# Mutating a minibinder against a MarR family regulator

The surface that this minibinder covered on its target, a bacterial MarR family transcriptional regulator, was mostly helical. It combined nonpolar valine, proline and methionine side chains with a stretch of serine, threonine and glycine, along with a few charged residues. All structures and binding outcomes described here were computational predictions, and none came from an assay.

Target sequence: MAEICIKRIYEAAEPDDGFRVLVDRLWPRGISKSRAALADWWKDIAPSPELRTWFGHKAEHFAEFAEKYRVELSTGTAGPTHMVTVAEHLKAGENITLLYGAKDPEINHARVLREWMYAMMDK

Starting binder sequence: MKTDEELAAEFRKLTAEEVEREFYAAIRAQRIAERGFENLKRRGPADPEVRRRHERYARHFADLIRVANRVARAKGAPPSR

Here is the predicted structure of the unmutated complex.
């Protein structure tokens, strides 16, 4: 069954990644476009600059960050628009891999985004 | 927010089949946006600012649906039934 995966952009691209999409607002440092091997760059789905600055990547802020980010996703056009693309790839049997630059694999916006996307899927 | 004319100009660059795909994609996106807002409402009374944002972006998807349908019919694509 096709899945929504999360991978740090600095890890090697693999065929099972499927549709590789960067979900950071800014291009990550030290990686070329060829090495990134992106299908697309959805910078408009990333947390707002204001929210990212407030969060400061502090673990104690993550629960509130996640709530604020879900509000951004559900009250803008980027989330629903890109979610249509996600659903189409999954229906066709292709994985989607959300790529991010942050170092912490547990405390990052890509985890929140993946959970939101699954919550938005038809059941 | 783009005007109807700006949206129509973008859709005219596409084939009839591509516009039809955009029409149905906009319908699906609208349903997703409504689900997202319903999920937010279950967490408590809606913040007036959150409601205003939702209404603004609901109009965006409604505009896409209306204009894409108009352009698709002008190009001879099968209309939705």
């Amino acid at each position: 069954m096709a899945e929504i995966c999360i991978k740090r952009i600095y890890e090697a691209a693999e065929p099972d990644d499927g549709f590789r999409v960067l979900v950071d607002r800014l291009w990550p440092r030290g990686i070329s476009k060829s090495r990134a091997a992106l299908a697309d760059w959805w910078k408009d789905i990333a947390p707002s600059p204001e929210l990212r600055t407030w969060f400061g990547h502090k673990a104690e802020h993550f629960a509130e960050f996640a709530e604020k980010y879900r509000v951004e996703l559900s009250t803008g056009t980027a989330g629903p628009t890109h979610m249509v693309t996600v659903a189409e790839h999954l229906k066709a049997g292709e994985n989607i891999t959300l790529l991010y630059g942050a170092k912490d694999p547990e405390i990052n916006h890509a985890r929140v985004l993946r959970e939101w996307m699954y919550a938005m899927m038809d059941k | 927010m783009k005007t109807d004319e700006e949206l129509a100009a973008e859709f005219r660059k596409l084939t009839a089949e591509e516009v039809e795909r955009e029409f149905y994609a906009a319908i699906r996106a609208q349903r997703i946006a409504e689900r997202g807002f319903e999920n937010l409402k279950r967490r408590g009374p809606a913040d007036p600012e959150v409601r205003r944002r939702h209404e603004r972006y609901a109009r965006h998807f409604a505009d896409l649906i209306r204009v894409a349908n108009r352009v698709a019919r002008a190009k001879g694509a099968p209309p939705s039934r």

The 81-residue binder met this surface with its second and third helices. Each candidate was made by mutating the best design so far and was then compared with it.

## R28L and D47T

Binder R28, in helix 2, rested against target V84 and formed a salt bridge with target E88, while binder D47 sat in a loop without steady target contact. Together, R28L and D47T were expected to strengthen the complex, and both were carried forward.

Leucine gave up the salt bridge but still touched target V84, although binder I32 no longer did. A nonpolar side chain may have suited that valine better, but neither mutation was tested alone.

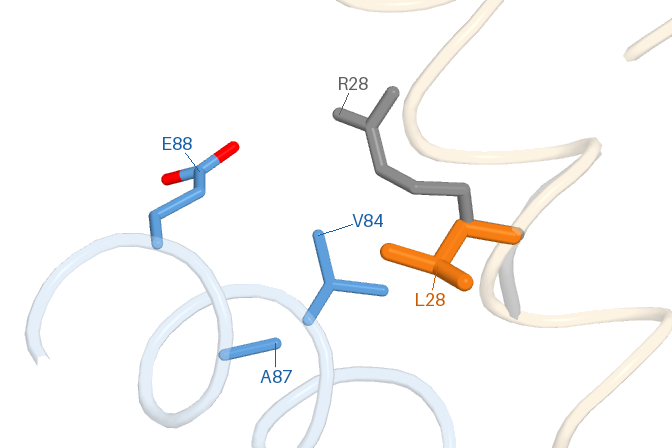
R28L beside target V84, A87 and E88, with the old side chain in gray, the new one in orange and target residues in blue. Dashes in these pictures mark polar contacts in a single prediction; the text goes by what most predictions agree on, which may be fewer bonds.

## F61N

Binder F61, in helix 3, lay against target T77 and P80. With F61N, predicted affinity fell sharply, so phenylalanine stayed.

Asparagine made no steady contact. Binder A33 also lost target P80, and binder Y57 traded target T75 and G76 for that proline. Aromatic rings pack well against proline, and a small amide was probably a poor substitute.

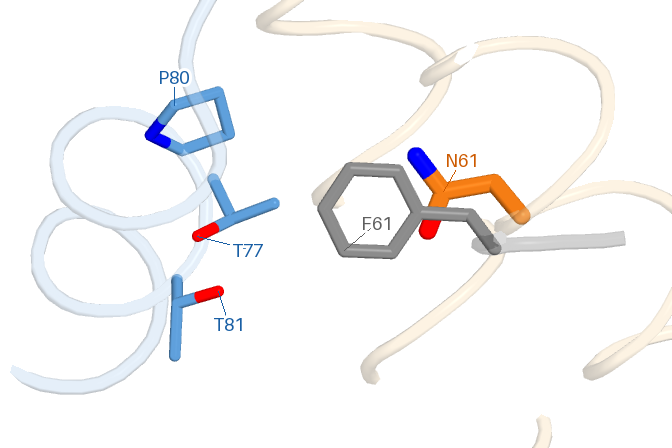
F61N with target T77, P80 and T81.

## G36V

Binder G36, in helix 2, only grazed target S74 and M120. In the presence of G36V, modelled binding appeared greatly diminished, and the candidate was set aside.

Valine reached target S74, W116 and M120, but binder I32 and R35 lost their packing against that methionine, and binder L40 lost target V71. The added bulk probably wedged the helix away from the surface, so the new contacts came at its neighbors' expense.

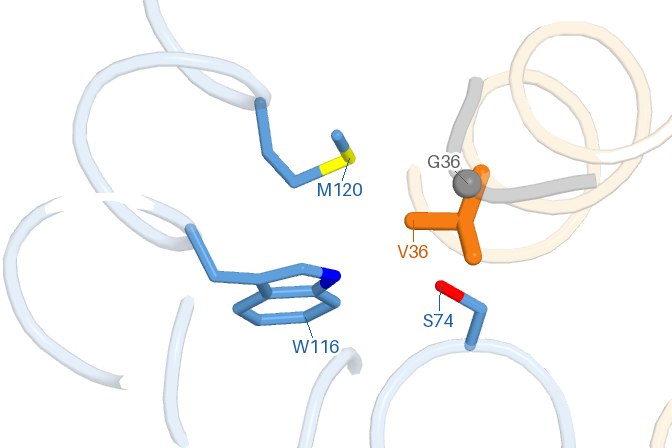
G36V with target S74, W116 and M120.

## A29W and H60N

Binder A29, in helix 2, touched target P80, and binder H60, in helix 3, touched target T77. The predicted affinity of the A29W and H60N variant sank far below that of the best design so far, and neither mutation was kept.

The binder could not be placed reliably on the target. Tryptophan may have been too large for the space alanine occupied, though its effect could not be separated from that of H60N.

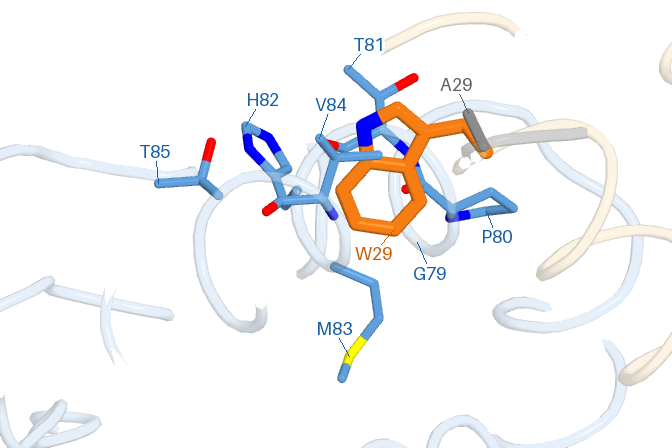
A29W, laid onto the earlier design's pose, with target residues G79 through T85.

## P45L

Binder P45 lay in the loop between helices 2 and 3, with no lasting target contact. Introducing P45L was predicted to raise binding, and this candidate became the best design so far.

Leucine packed against target E67 and V71. Elsewhere, binder I32 regained target V84, binder N39 met target M120, and the backbone of binder G36 formed a hydrogen bond with target S74. Leucine plausibly extended the nonpolar interface, and removing proline may also have let the loop adjust.

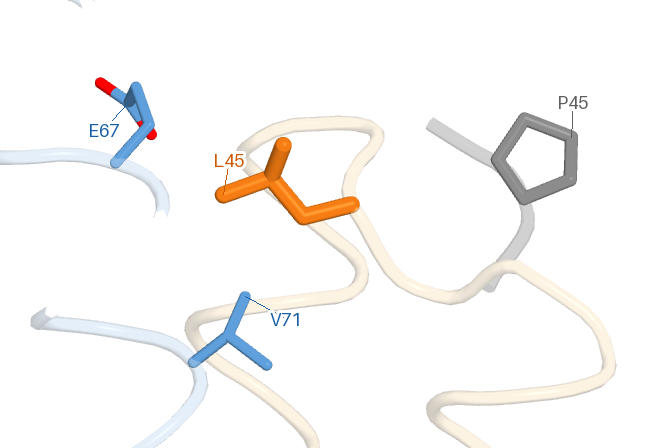
P45L with target E67 and V71, the old binder laid onto the new pose.

## R43F

Binder R43, in helix 2, lay against target R70, bringing like charges close together. R43F was expected to weaken the complex and was not kept.

Phenylalanine found no steady partner. The hydrogen bond from binder G36 disappeared, as did the contacts of binder N39 with target M120 and binder L40 with target R70. A large nonpolar ring may have been ill suited to this charged patch.

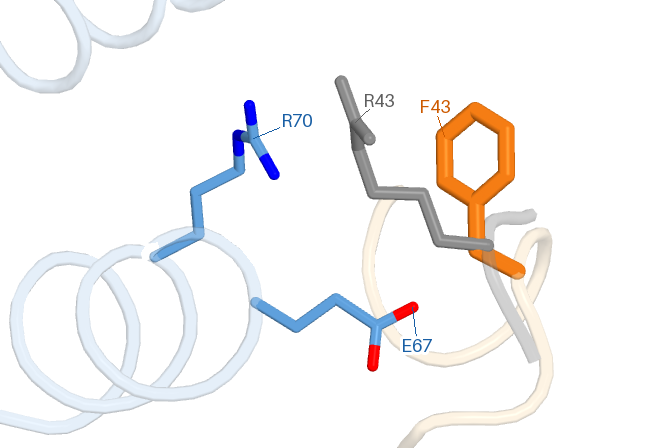
R43F with target E67 and R70.

## R35P

Binder R35, in helix 2, packed against target M120, hydrogen-bonded to its backbone and formed a salt bridge with target D122. With R35P, computed affinity dropped steeply, so arginine remained.

No dependable bound arrangement emerged. Proline cannot supply arginine's polar interactions, and it lacks the backbone NH that a helix uses for hydrogen bonding. Either loss could have contributed.

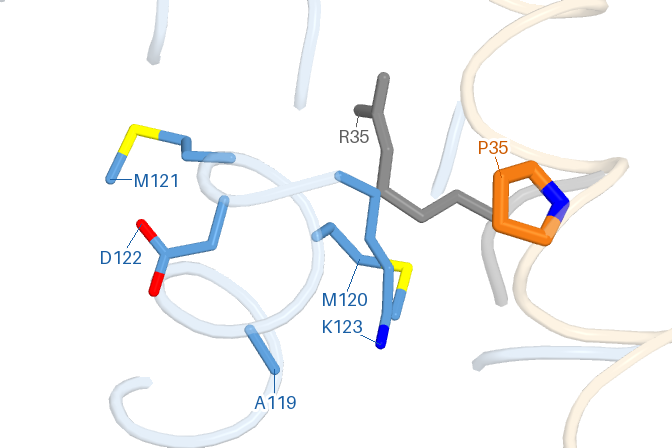
R35P with target residues A119 through K123.

## I32Y and R53L

Binder I32, in helix 2, sat among target P80, M83, V84 and M120, while binder R53, in helix 3, touched target T75. In the presence of I32Y and R53L, predicted binding appeared essentially unaffected, and the pair was not adopted.

Both new side chains kept their predecessors' partners, although binder V50 lost target V71. Both sites may have tolerated other ways of packing, but opposing effects could also have cancelled.

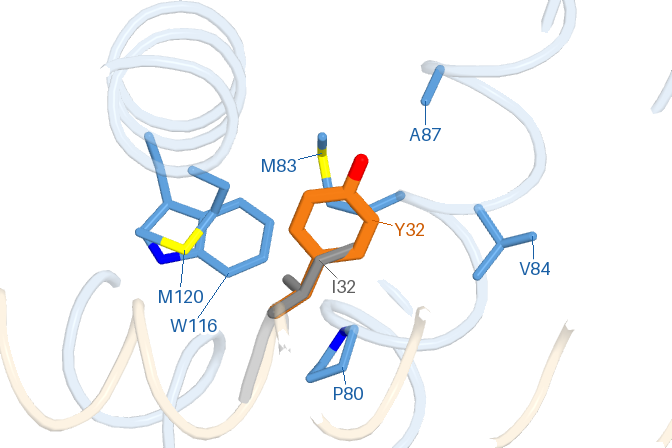
I32Y with target residues including P80, M83, V84 and M120.

## R43Y

This candidate put tyrosine in place of binder R43, which still lay against target R70. The R43Y variant's predicted affinity sank below that of the best design so far, and the mutation was dropped.

Tyrosine made no steady contact. Binder R35 and G36 lost their hydrogen bonds to the target, and binder N39 lost target M120. Adding a hydroxyl apparently did not make an aromatic ring suitable here.

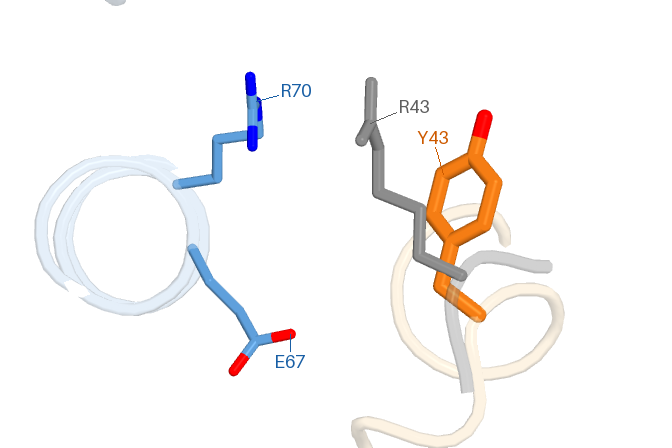
R43Y with target E67 and R70.

## N69D

Binder N69, in helix 3, had no regular partner on the target. Introducing N69D was predicted to leave binding about intact, and the best design so far stayed unchanged.

Aspartate had no partner either, so the added negative charge was probably too far from the target to matter.

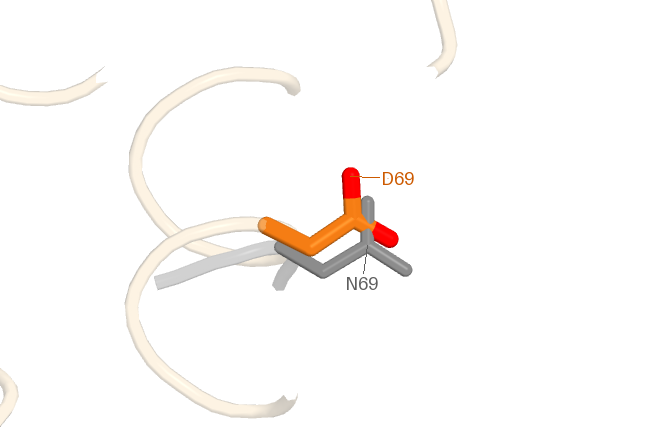
N69D, with no target residue close enough to be drawn.

## H60S

Binder H60 rested against target T77. H60S was expected to weaken the complex, so histidine was retained.

Serine only brushed the threonine, and no other contacts changed. It was probably too short to replace the packing surface of the histidine ring.

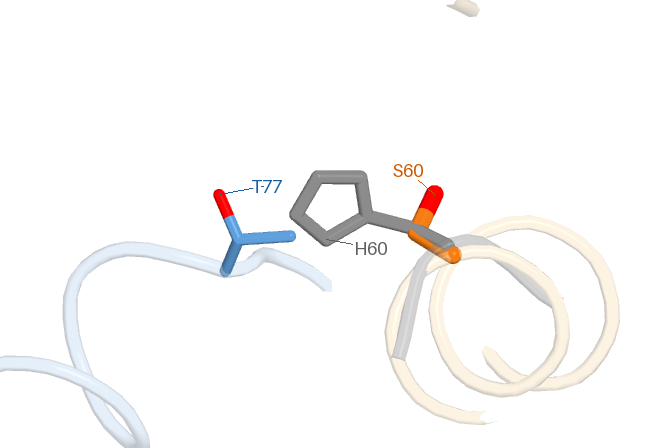
H60S with target T77.

## F61Q

Here glutamine replaced binder F61, the ring against target T77 and P80. With F61Q, modelled affinity fell, and the candidate was set aside.

Glutamine held neither contact. Binder Y57 again traded target T75 and G76 for P80, and binder V50 lost target V71. Both amides tried here lost the same packing, suggesting that the site favored a broad nonpolar face.

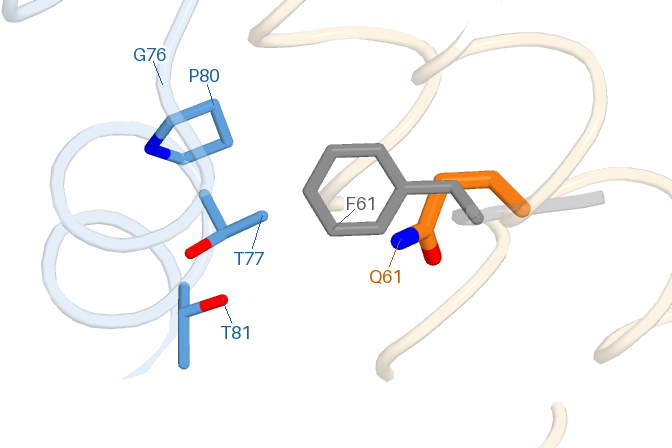
F61Q with target G76, T77, P80 and T81.

## R43G

This mutation removed the side chain of binder R43 from beside target R70. In the presence of R43G, computed binding appeared about the same, and arginine stayed.

Glycine made no steady contact, while binder R35 gained a hydrogen bond to the backbone of target M121. The contacts lost with R43F were lost here too, so those losses alone did not explain the outcomes. The aromatic rings may have carried a cost of their own, or the new hydrogen bond may have compensated here.

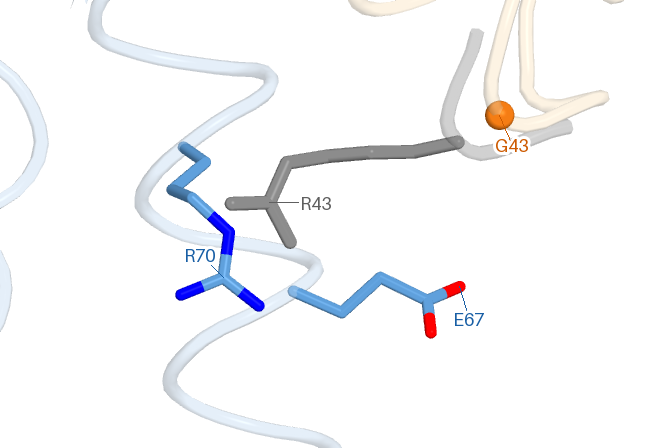
R43G with target E67 and R70.

## G36W

In the best design so far, the backbone of binder G36 hydrogen-bonded to target S74. The G36W variant's predicted affinity sank far below that design's, so glycine was retained.

The binder's position was too uncertain for contacts to be read. Taken with G36V, this suggested that helix 2 approached the target too closely here to admit a bulky side chain.

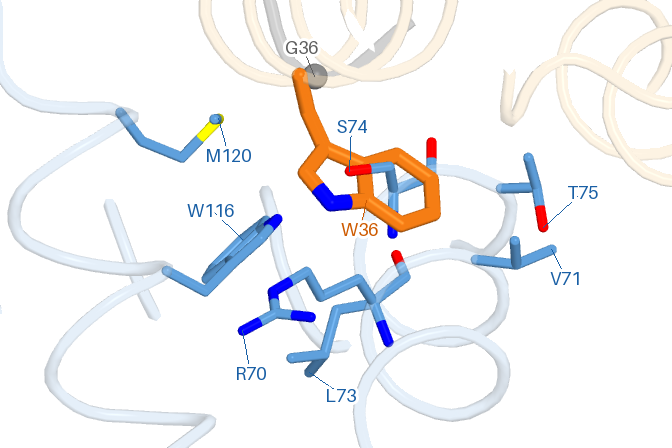
G36W with target residues including L73, S74, W116 and M120.

## L40E

Binder L40, in helix 2, packed against target R70, V71 and S74. Introducing L40E was predicted to lower binding, and it was not kept.

Glutamate still touched target R70 and V71 but lost S74 and formed no salt bridge. Binder I32 also lost target V84, and binder N39 lost target M120. Placing a charge against valine probably cost favorable interactions with water and returned little.

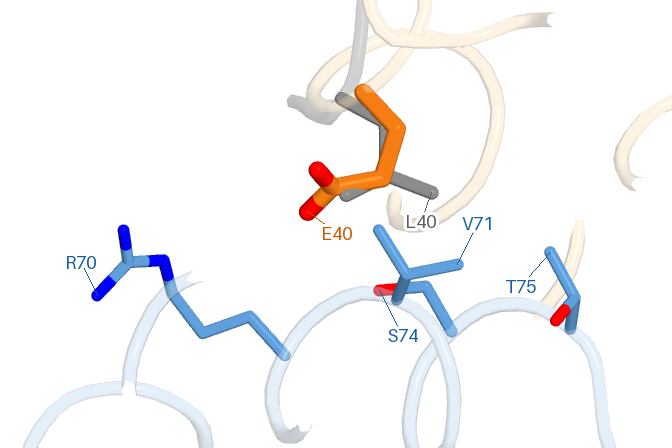
L40E with target R70, V71, S74 and T75.

## Y57S

Binder Y57, in helix 3, lay across target T75, G76 and T77. Y57S was expected to strengthen the complex and was carried forward.

Serine replaced that packing with a hydrogen bond to the backbone of target G76, a loop residue. Binder I32 lost target V84, and binder G36 and N39 lost their contacts. Glycine leaves its backbone accessible, so a short hydrogen-bonding side chain may have fitted better than a large ring.

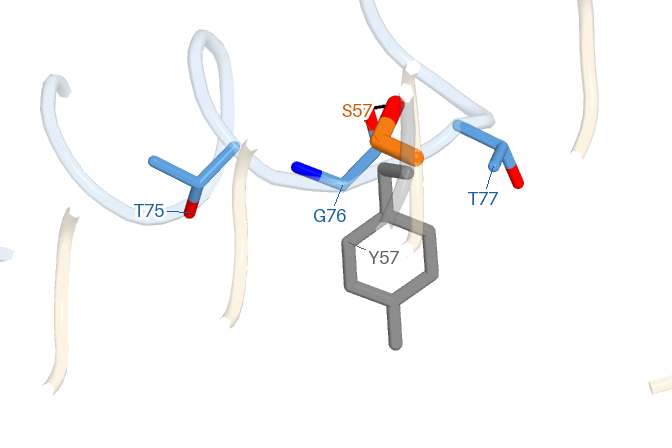
Y57S with target T75, G76 and T77.

## V50L and F61N

Binder V50, in helix 3, only skimmed target V71 and T75, while binder F61 still covered target T77 and P80. With V50L and F61N, predicted affinity fell sharply, and neither was adopted.

Leucine packed against target V71 and T75, and binder R35 gained a hydrogen bond to the backbone of target M121, but asparagine again made no steady contact. Since F61N alone had produced a large predicted drop, it was the likelier cause. The effect of V50L alone remained unknown.

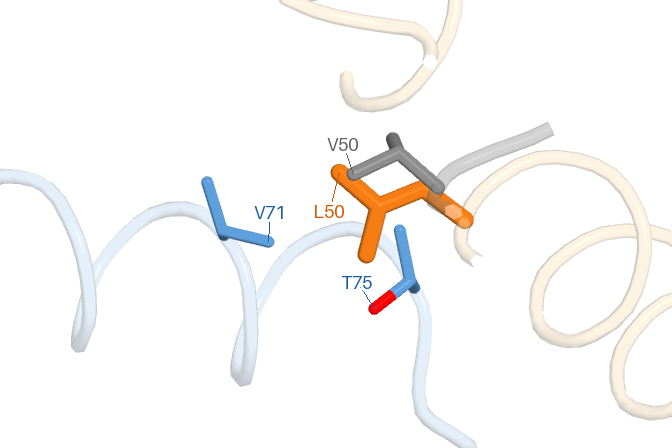
V50L with target V71 and T75.

## The design with R28L, P45L, D47T and Y57S

The best design overall carried R28L, P45L, D47T and Y57S. It was predicted to bind far better than the start, and its interface was modelled with confidence. In that model, binder R43 formed a salt bridge with target E67, as it had at the start. Binder L45 was no longer among the steady contacts, which left the reason for its benefit uncertain.

Final binder sequence: MKTDEELAAEFRKLTAEEVEREFYAAILAQRIAERGFENLKRRGLATPEVRRRHERSARHFADLIRVANRVARAKGAPPSR

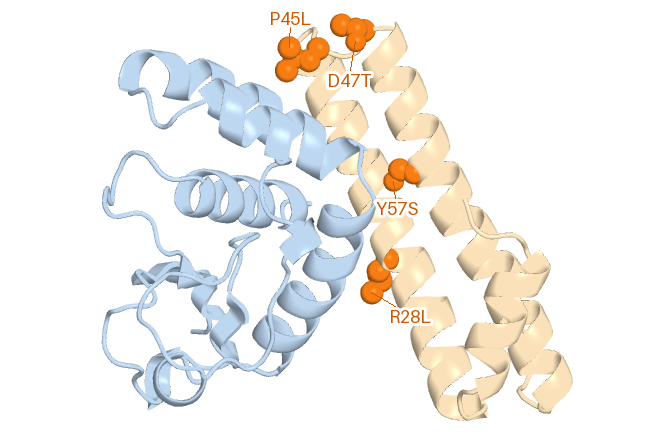
The whole final complex, with the target in pale blue, the binder in pale orange and side chains that differ from the start as orange spheres.

## What the predictions favored for this target

Along binder helix 2, the predictions favored close nonpolar packing: L28 against target V84, A29 and A33 against target P80, I32 among target P80, M83 and M120, and L40 against target V71 and S74. Glycine at binder position 36 apparently allowed this close approach, and binder R35 added a hydrogen bond to the backbone of target M120. In the following loop, leucine was preferred to proline at position 45.

Along binder helix 3, they favored a short hydrogen-bonding side chain at position 57, facing the backbone of target G76, and rings at positions 60 and 61, with histidine against target T77 and phenylalanine against target T77 and P80. Binder R53 supplied packing against target T75.

On the binder, the predictions argued most strongly against bulk at position 36, proline at 35, asparagine at 61 and the pairing of A29W with H60N. They also disfavored glutamine at 61, glutamate at 40, aromatic rings at 43 and serine at 60.